Side-chain replacements in a minibinder against a DUF1257 protein

The target was a DUF1257 domain-containing protein from Acidobacteriota.

Target sequence: MSKYAHTVTELREGKHLVEALREMGYHPEVHPQGAKLNSYYSEQETKVAHVIIRRRELPGAYGDIGFVRQPDGRFGMVGDELDEHAGYGAKWLGRAQQIYKEKQTLAVARTKGYILKKREVIQALQGQQVRLQFAVRR

Starting binder sequence: EDKPELIVDFGTDGKIYLEAIKYNKDGKELQRKVFKANDKKIGIPADILAETFIDSVYKLLSQ

Computed backbone of the complex, before any changes:
Amino acid sequence: MSKYAHTVTELREGKHLVEALREMGYHPEVHPQGAKLNSYYSEQETKVAHVIIRRRELPGAYGDIGFVRQPDGRFGMVGDELDEHAGYGAKWLGRAQQIYKEKQTLAVARTKGYILKKREVIQALQGQQVRLQFAVRR
Amino acid sequence: EDKPELIVDFGTDGKIYLEAIKYNKDGKELQRKVFKANDKKIGIPADILAETFIDSVYKLLSQ
């Protein structure tokens, strides 16, 4: 019988969170008032989240993945405790945060008038790195 | 006149690595500086670092 696990993330802006999840291939639901998460055993524990990836999009997962806005403004990630072993653990979250930061950086660069010259994906020892190269104007 | 470029790397470990490069008008690299986003002495929350990094690196390259 599984339980929900909770991980505090560095994600704060729901817009960039949704953009990151969409780039990963998901179609997250956005619920400003919250919606219930579903799992294989959802009748035993009810959890509510504001951004939800439904289990039908998560091969091998026992439940939905939810992002819950915390009082300090960060999102907490909520999912079935077994799902971290099915590929929805720290590496998965790290990829989501990587894309989130890329989207945030591109938005800031656009506001400042920096010109994106190149985007590269580089395979490194600790995993994939995304590199952005900008021409900076004064 | 120098034409500075900013390179920003995003790893899956939640860290951001920043490189700032100056080139001369012929395209030769004059200067390169590398910064790590999560230096404990800076103490900047990661979700706002992208904006802070771009401004800080631009200021350093403008010296």

All structures and binding outcomes described here were predicted by computation, and none was measured in an experiment.

1. A50F replaced the binder's helical Ala50, which had no lasting target contact. Relative to the starting design, it greatly raised predicted affinity and became the current lead. Phe50 lay against target Thr105, Val108, Ala109, Lys112, Tyr114 and Phe134. The ring probably filled a largely nonpolar space between the target's helix and strands that a methyl group could not.

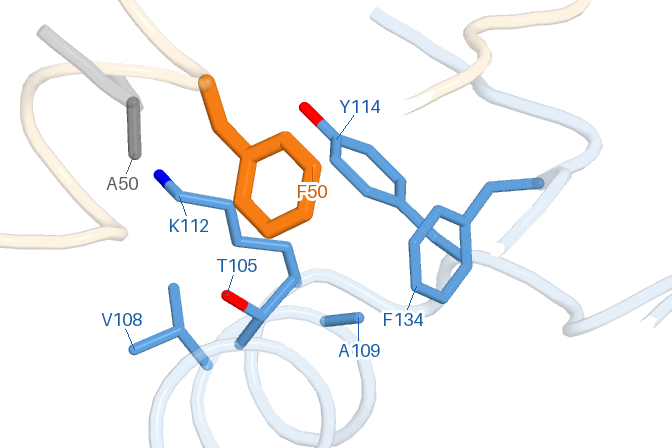
A50F, with the old side chain in gray overlaid on the new pose, the new one in orange, and target Thr105, Val108, Ala109, Lys112, Tyr114 and Phe134 in blue. Each close-up shows one of several predicted models, with close polar atoms joined by dashes; a bond that most other predictions lack is treated as absent in the text.

2. L6W+D9V altered the binder's first strand, where Leu6 shared a backbone hydrogen bond with target Phe134 and Asp9 formed a salt bridge with target Arg131. The modelled complex showed impaired binding, and the pair was dropped. Trp6 touched target Tyr114, Phe134 and Val136, while Val9 met target Gln129 and Arg131. Binder Pro4 and Ile54 lost contacts with target Val136, suggesting that the bulky indole displaced its neighbours.

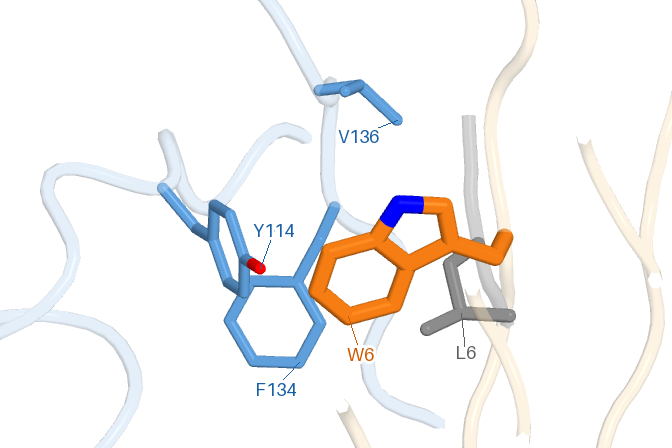
L6W beside target Tyr114, Phe134 and Val136.

3. L6I+I42T replaced the backbone-paired Leu6 and the binder's loop residue Ile42, which touched target Glu10, Gln97 and Lys101. The change badly hurt predicted binding and was discarded. Ile6 kept the pairing and reached target Tyr114 and Val136, but Thr42 made no stable contact. Losing the loop's hold was a plausible cause, although neither replacement was isolated.

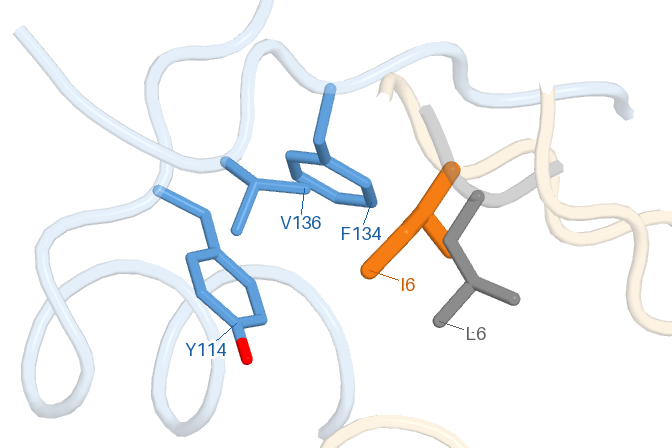
L6I beside target Tyr114, Phe134 and Val136.

4. E5K+E19R reversed two charges on the binder's strands. Glu5 had hydrogen-bonded to target Gln133 and touched target Phe134, while Glu19 grazed target Arg131. The variant was predicted to be detrimental and was set aside. Lys5 lost the hydrogen bond, and Arg19 sat near the similarly charged target Arg131. Either effect could have contributed.

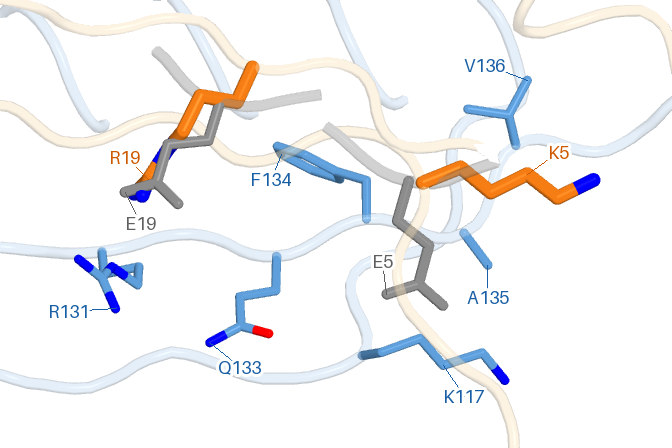
E5K+E19R with target Lys117, Arg131, Gln133 and Phe134.

5. D13E+Y58R replaced the binder's loop residue Asp13, which brushed target Gln126, and helical Tyr58, which rested against target Arg137 and Arg138. The target was expected to be bound far more weakly than by the current lead, which stood. Neither new residue held a contact. Arginine probably made a poor substitute for an aromatic ring beside two positive side chains.

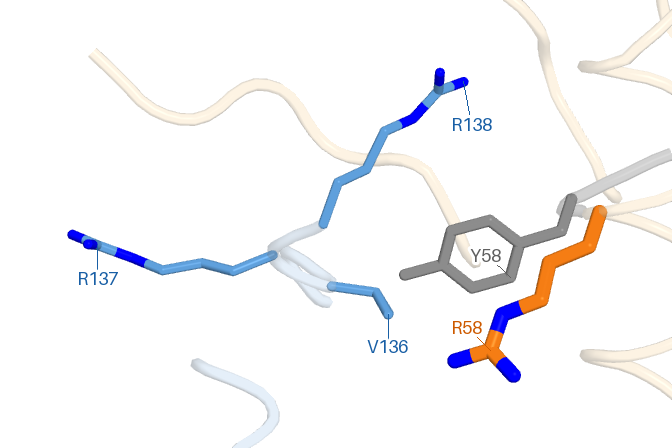
Y58R with target Val136, Arg137 and Arg138.

6. L6W alone replaced the leucine paired with target Phe134. Against the current lead, it sharply lowered predicted affinity and was rejected. Trp6 touched target Tyr114 and Phe134, but binder Ile54 and Tyr58 lost contacts near the target's C terminus, again suggesting crowding. The milder loss in trial 2 implied that D9V had partly compensated.

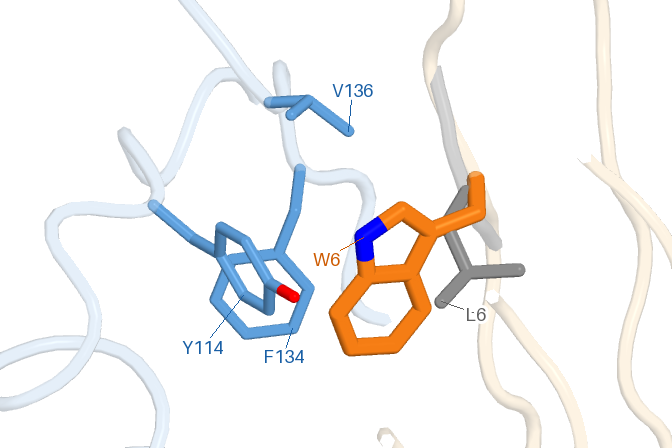
L6W with target Tyr114, Phe134 and Val136.

7. L6I+D9I replaced Leu6, opposite target Phe134, and Asp9, the salt-bridge partner of target Arg131. The complex showed improved binding in the prediction, and this variant became the current lead. Ile6 added side-chain contacts with target Phe134 and Val136, and Ile9 lay along target Gln129 and Arg131. Beta-branched residues favor strands, which may have outweighed the lost salt bridge. The result also pointed to I42T as the likelier liability in trial 3.

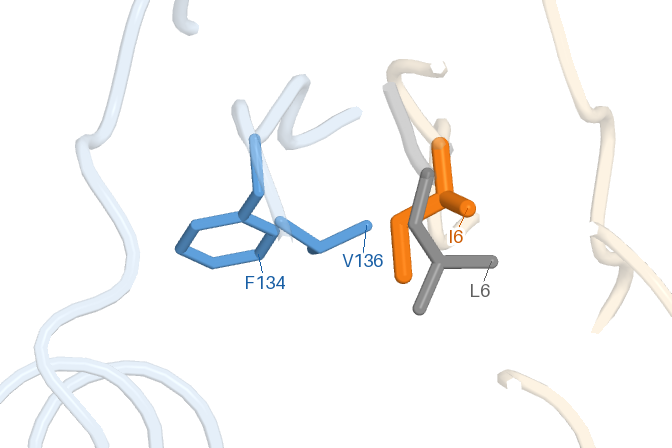
L6I with target Phe134 and Val136.

8. K41I replaced a binder loop lysine that only skimmed target Lys101. The change hurt computed binding severely and was not kept. Ile41 made a backbone hydrogen bond to target Lys101, while binder Ile7 lost contact with target Arg131. These small shifts did not explain so large a decline.

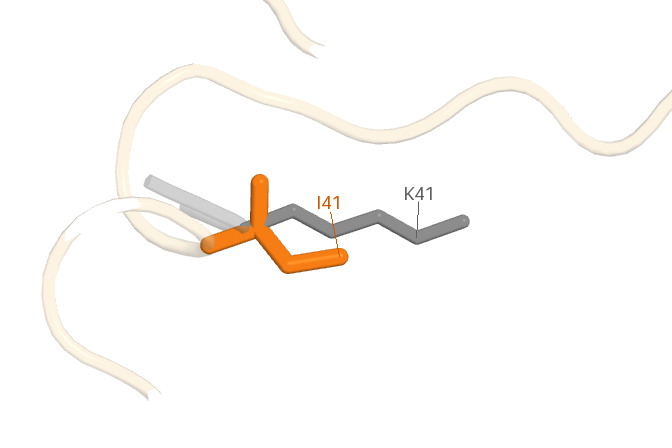
K41I, with no target residue near enough to draw.

9. K33F+D39T replaced Lys33 in the binder's third strand and Asp39 in a loop, neither in regular contact with the target. The predicted effect was beneficial, and both replacements entered the current lead. Phe33 remained out of contact, whereas Thr39 hydrogen-bonded to target Glu10 and Lys101. A neutral hydroxyl probably suited the nearby glutamate better than a carboxylate did, though a contribution from Phe33 could not be excluded.

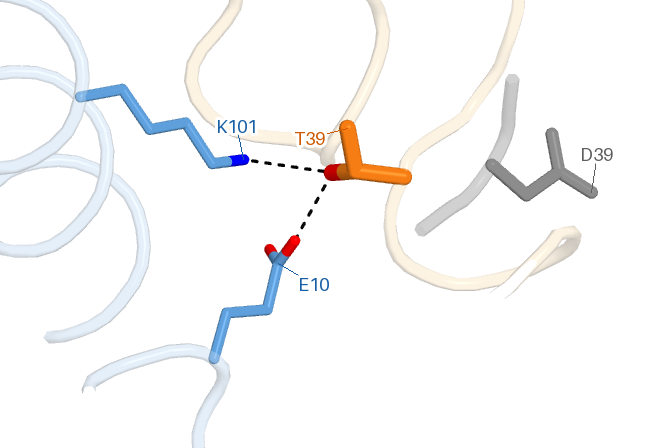
D39T with target Glu10 and Lys101, the old binder overlaid on the new pose.

10. A46G removed a methyl group that projected from the binder's helix onto target Lys101. The target was predicted to be bound much less well than by the current lead, so alanine stayed. Gly46 had no persistent contact, and its flexibility may also have destabilized the helix carrying Phe50.

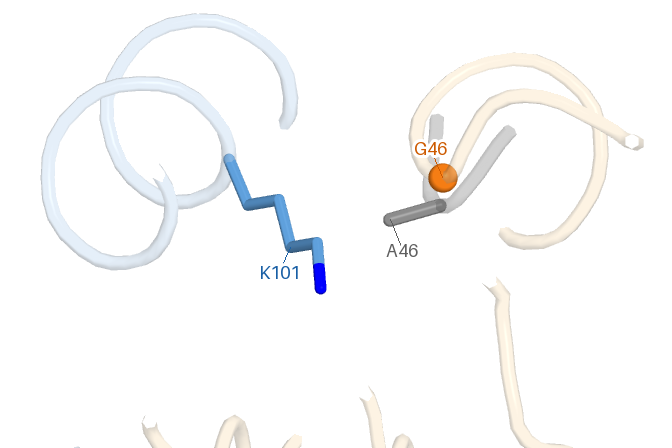
A46G with target Lys101.

11. D55Q neutralized the binder's helical Asp55, which formed a salt bridge with target Lys112. Predicted affinity stayed near that of the current lead, which was retained. Gln55 did not engage the target, and binder Glu51 also lost contact with target Lys112. The bridge apparently contributed little, as is common when water competes for charged groups.

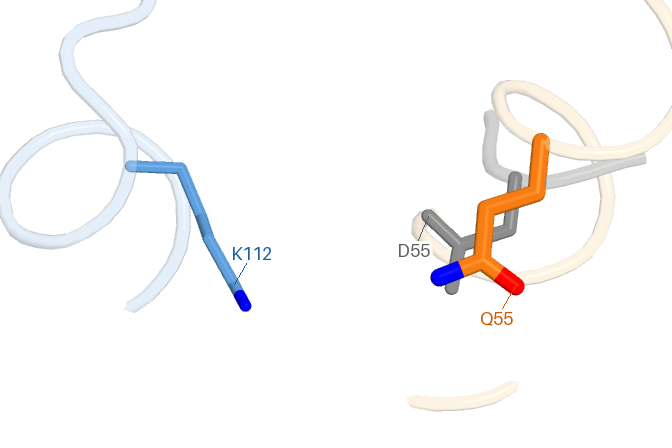
D55Q with target Lys112.

12. V8D replaced Val8 in the binder's first strand, which met target Leu132 through both backbone hydrogen bonding and side-chain packing. The modelled complex showed greatly impaired binding, and valine was kept. Asp8 preserved the backbone bond but lost the packing. A charge beside leucine was probably costly, as was aspartate's low preference for strands.

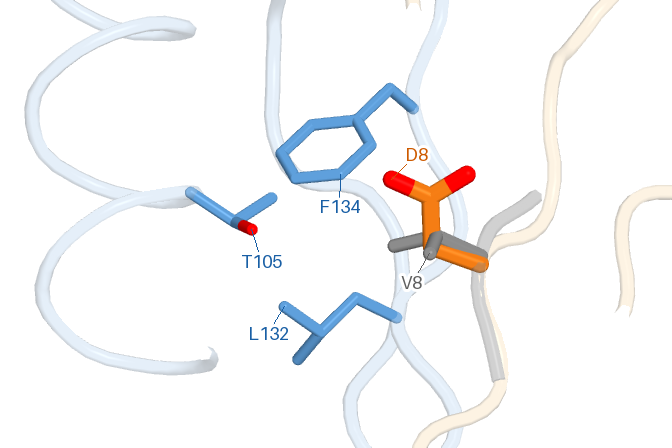
V8D with target Thr105, Leu132 and Phe134.

13. I9L+T39R replaced Ile9, which lay along target Gln129 and Arg131, and Thr39, which bonded to target Glu10 and Lys101. The change strongly hurt predicted binding and was dropped. Leu9 kept only the arginine contact, and Arg39 lost both hydrogen bonds. Arginine may have been too long for the threonine site, but its effect could not be separated from the loss of beta branching at binder position 9.

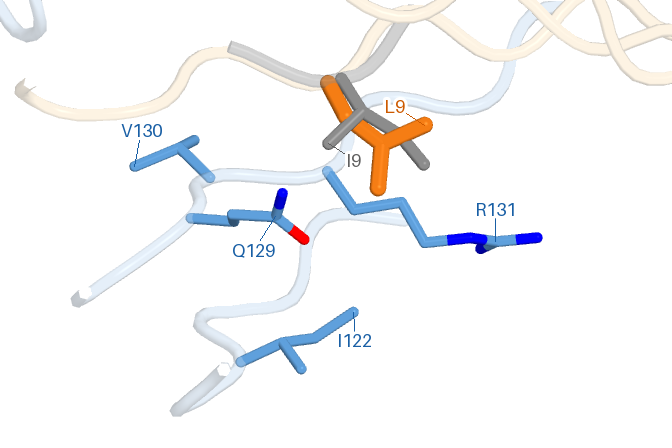
I9L with target Ile122, Gln129, Val130 and Arg131.

14. K3E+I54R replaced the binder's loop residue Lys3, against target Val136, and helical Ile54, against target Lys112. The variant was computed to be highly detrimental and was discarded. Glu3 maintained the valine contact, while Arg54 traded its packing for a hydrogen bond to target Tyr114. Elsewhere, binder Thr39 lost both hydrogen bonds. A charge near the nonpolar site of binder Phe50 was a plausible cause, though K3E may have shared responsibility.

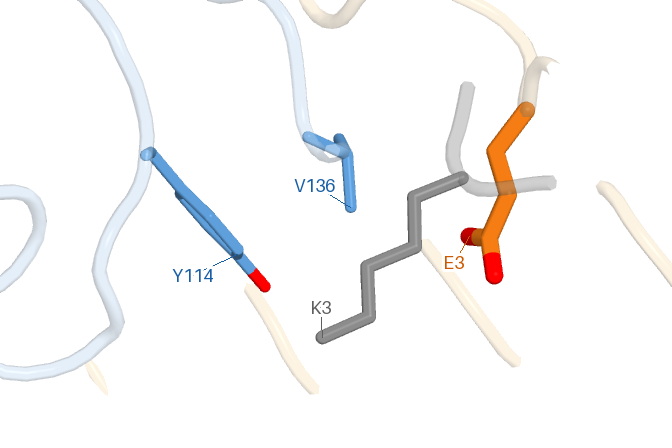
K3E with target Tyr114 and Val136.

15. I6L+I54T replaced Ile6, which touched target Tyr114 and paired with target Phe134, and Ile54, which leaned on target Lys112. The target was expected to be bound less well than by the current lead, so both isoleucines remained. Leu6 kept those contacts and added target Val136, whereas Thr54 only grazed target Tyr114. Reduced packing by the smaller, more polar threonine seemed the likelier cause.

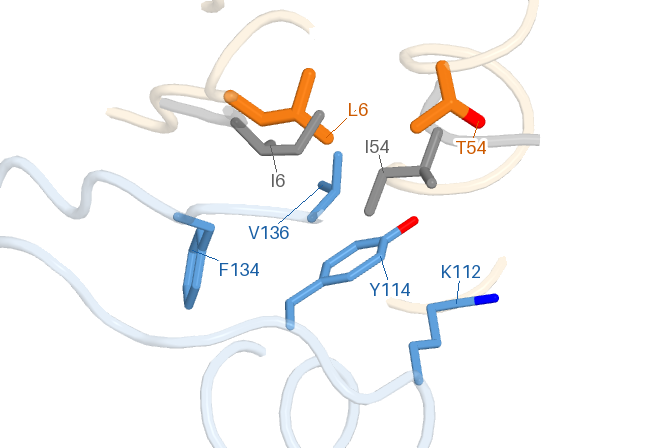
I6L+I54T with target Lys112, Tyr114, Phe134 and Val136.

16. I9V+G14A replaced Ile9, beside target Gln129 and Arg131, and the binder's loop residue Gly14, in marginal contact with target Glu10 and Lys101. Predicted affinity remained about level with the current lead, which was kept. Val9 preserved both contacts, and Ala14 stayed peripheral. A smaller beta-branched residue therefore appeared adequate at binder position 9.

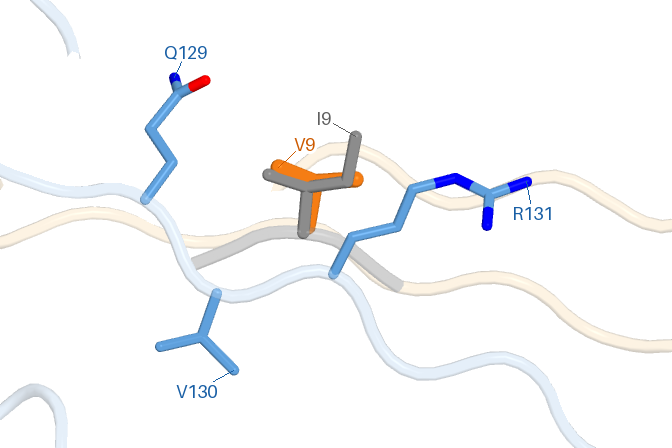
I9V with target Gln129, Val130 and Arg131.

The best design overall came from trial 9 and carried L6I+D9I+K33F+D39T+A50F. Its interface was modelled with confidence, and its predicted binding was far better than that of the starting design.

Final binder sequence: EDKPEIIVIFGTDGKIYLEAIKYNKDGKELQRFVFKANTKKIGIPADILFETFIDSVYKLLSQ

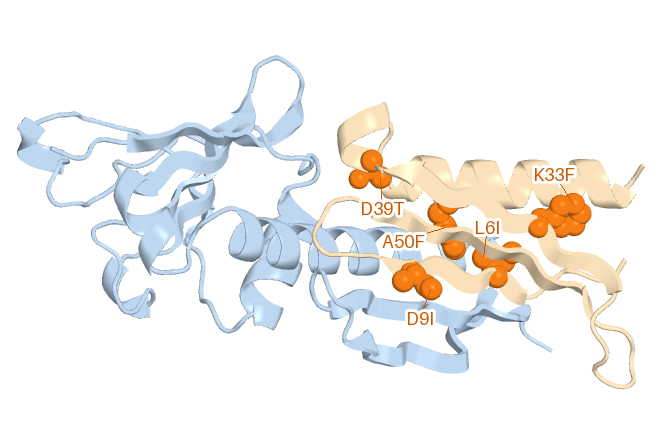
The final complex, with the target in pale blue, the binder in pale orange and side chains that differ from the start as orange spheres.

The predictions favored a binder strand whose positions 6, 8 and 10 paired with the backbone of target Phe134, Leu132 and Val130. Nonpolar, beta-branched side chains suited this strand: isoleucine at 6, valine at 8, and isoleucine or valine at 9. On the binder's helix, they favored phenylalanine at 50 to fill the space around target Val108 and Phe134, supported by alanine at 46 and, on evidence from paired replacements, isoleucine at 54 and tyrosine at 58. Paired replacements likewise supported binder Glu5 and Thr39 for hydrogen bonding and Ile42 in the loop, whereas the salt bridge from binder Asp55 appeared dispensable.

The predictions disfavored tryptophan at binder position 6, aspartate at 8, isoleucine at 41 and glycine at 46. Every variant that added an arginine near this lysine- and arginine-rich target surface also had weaker predicted binding, although each carried a second replacement.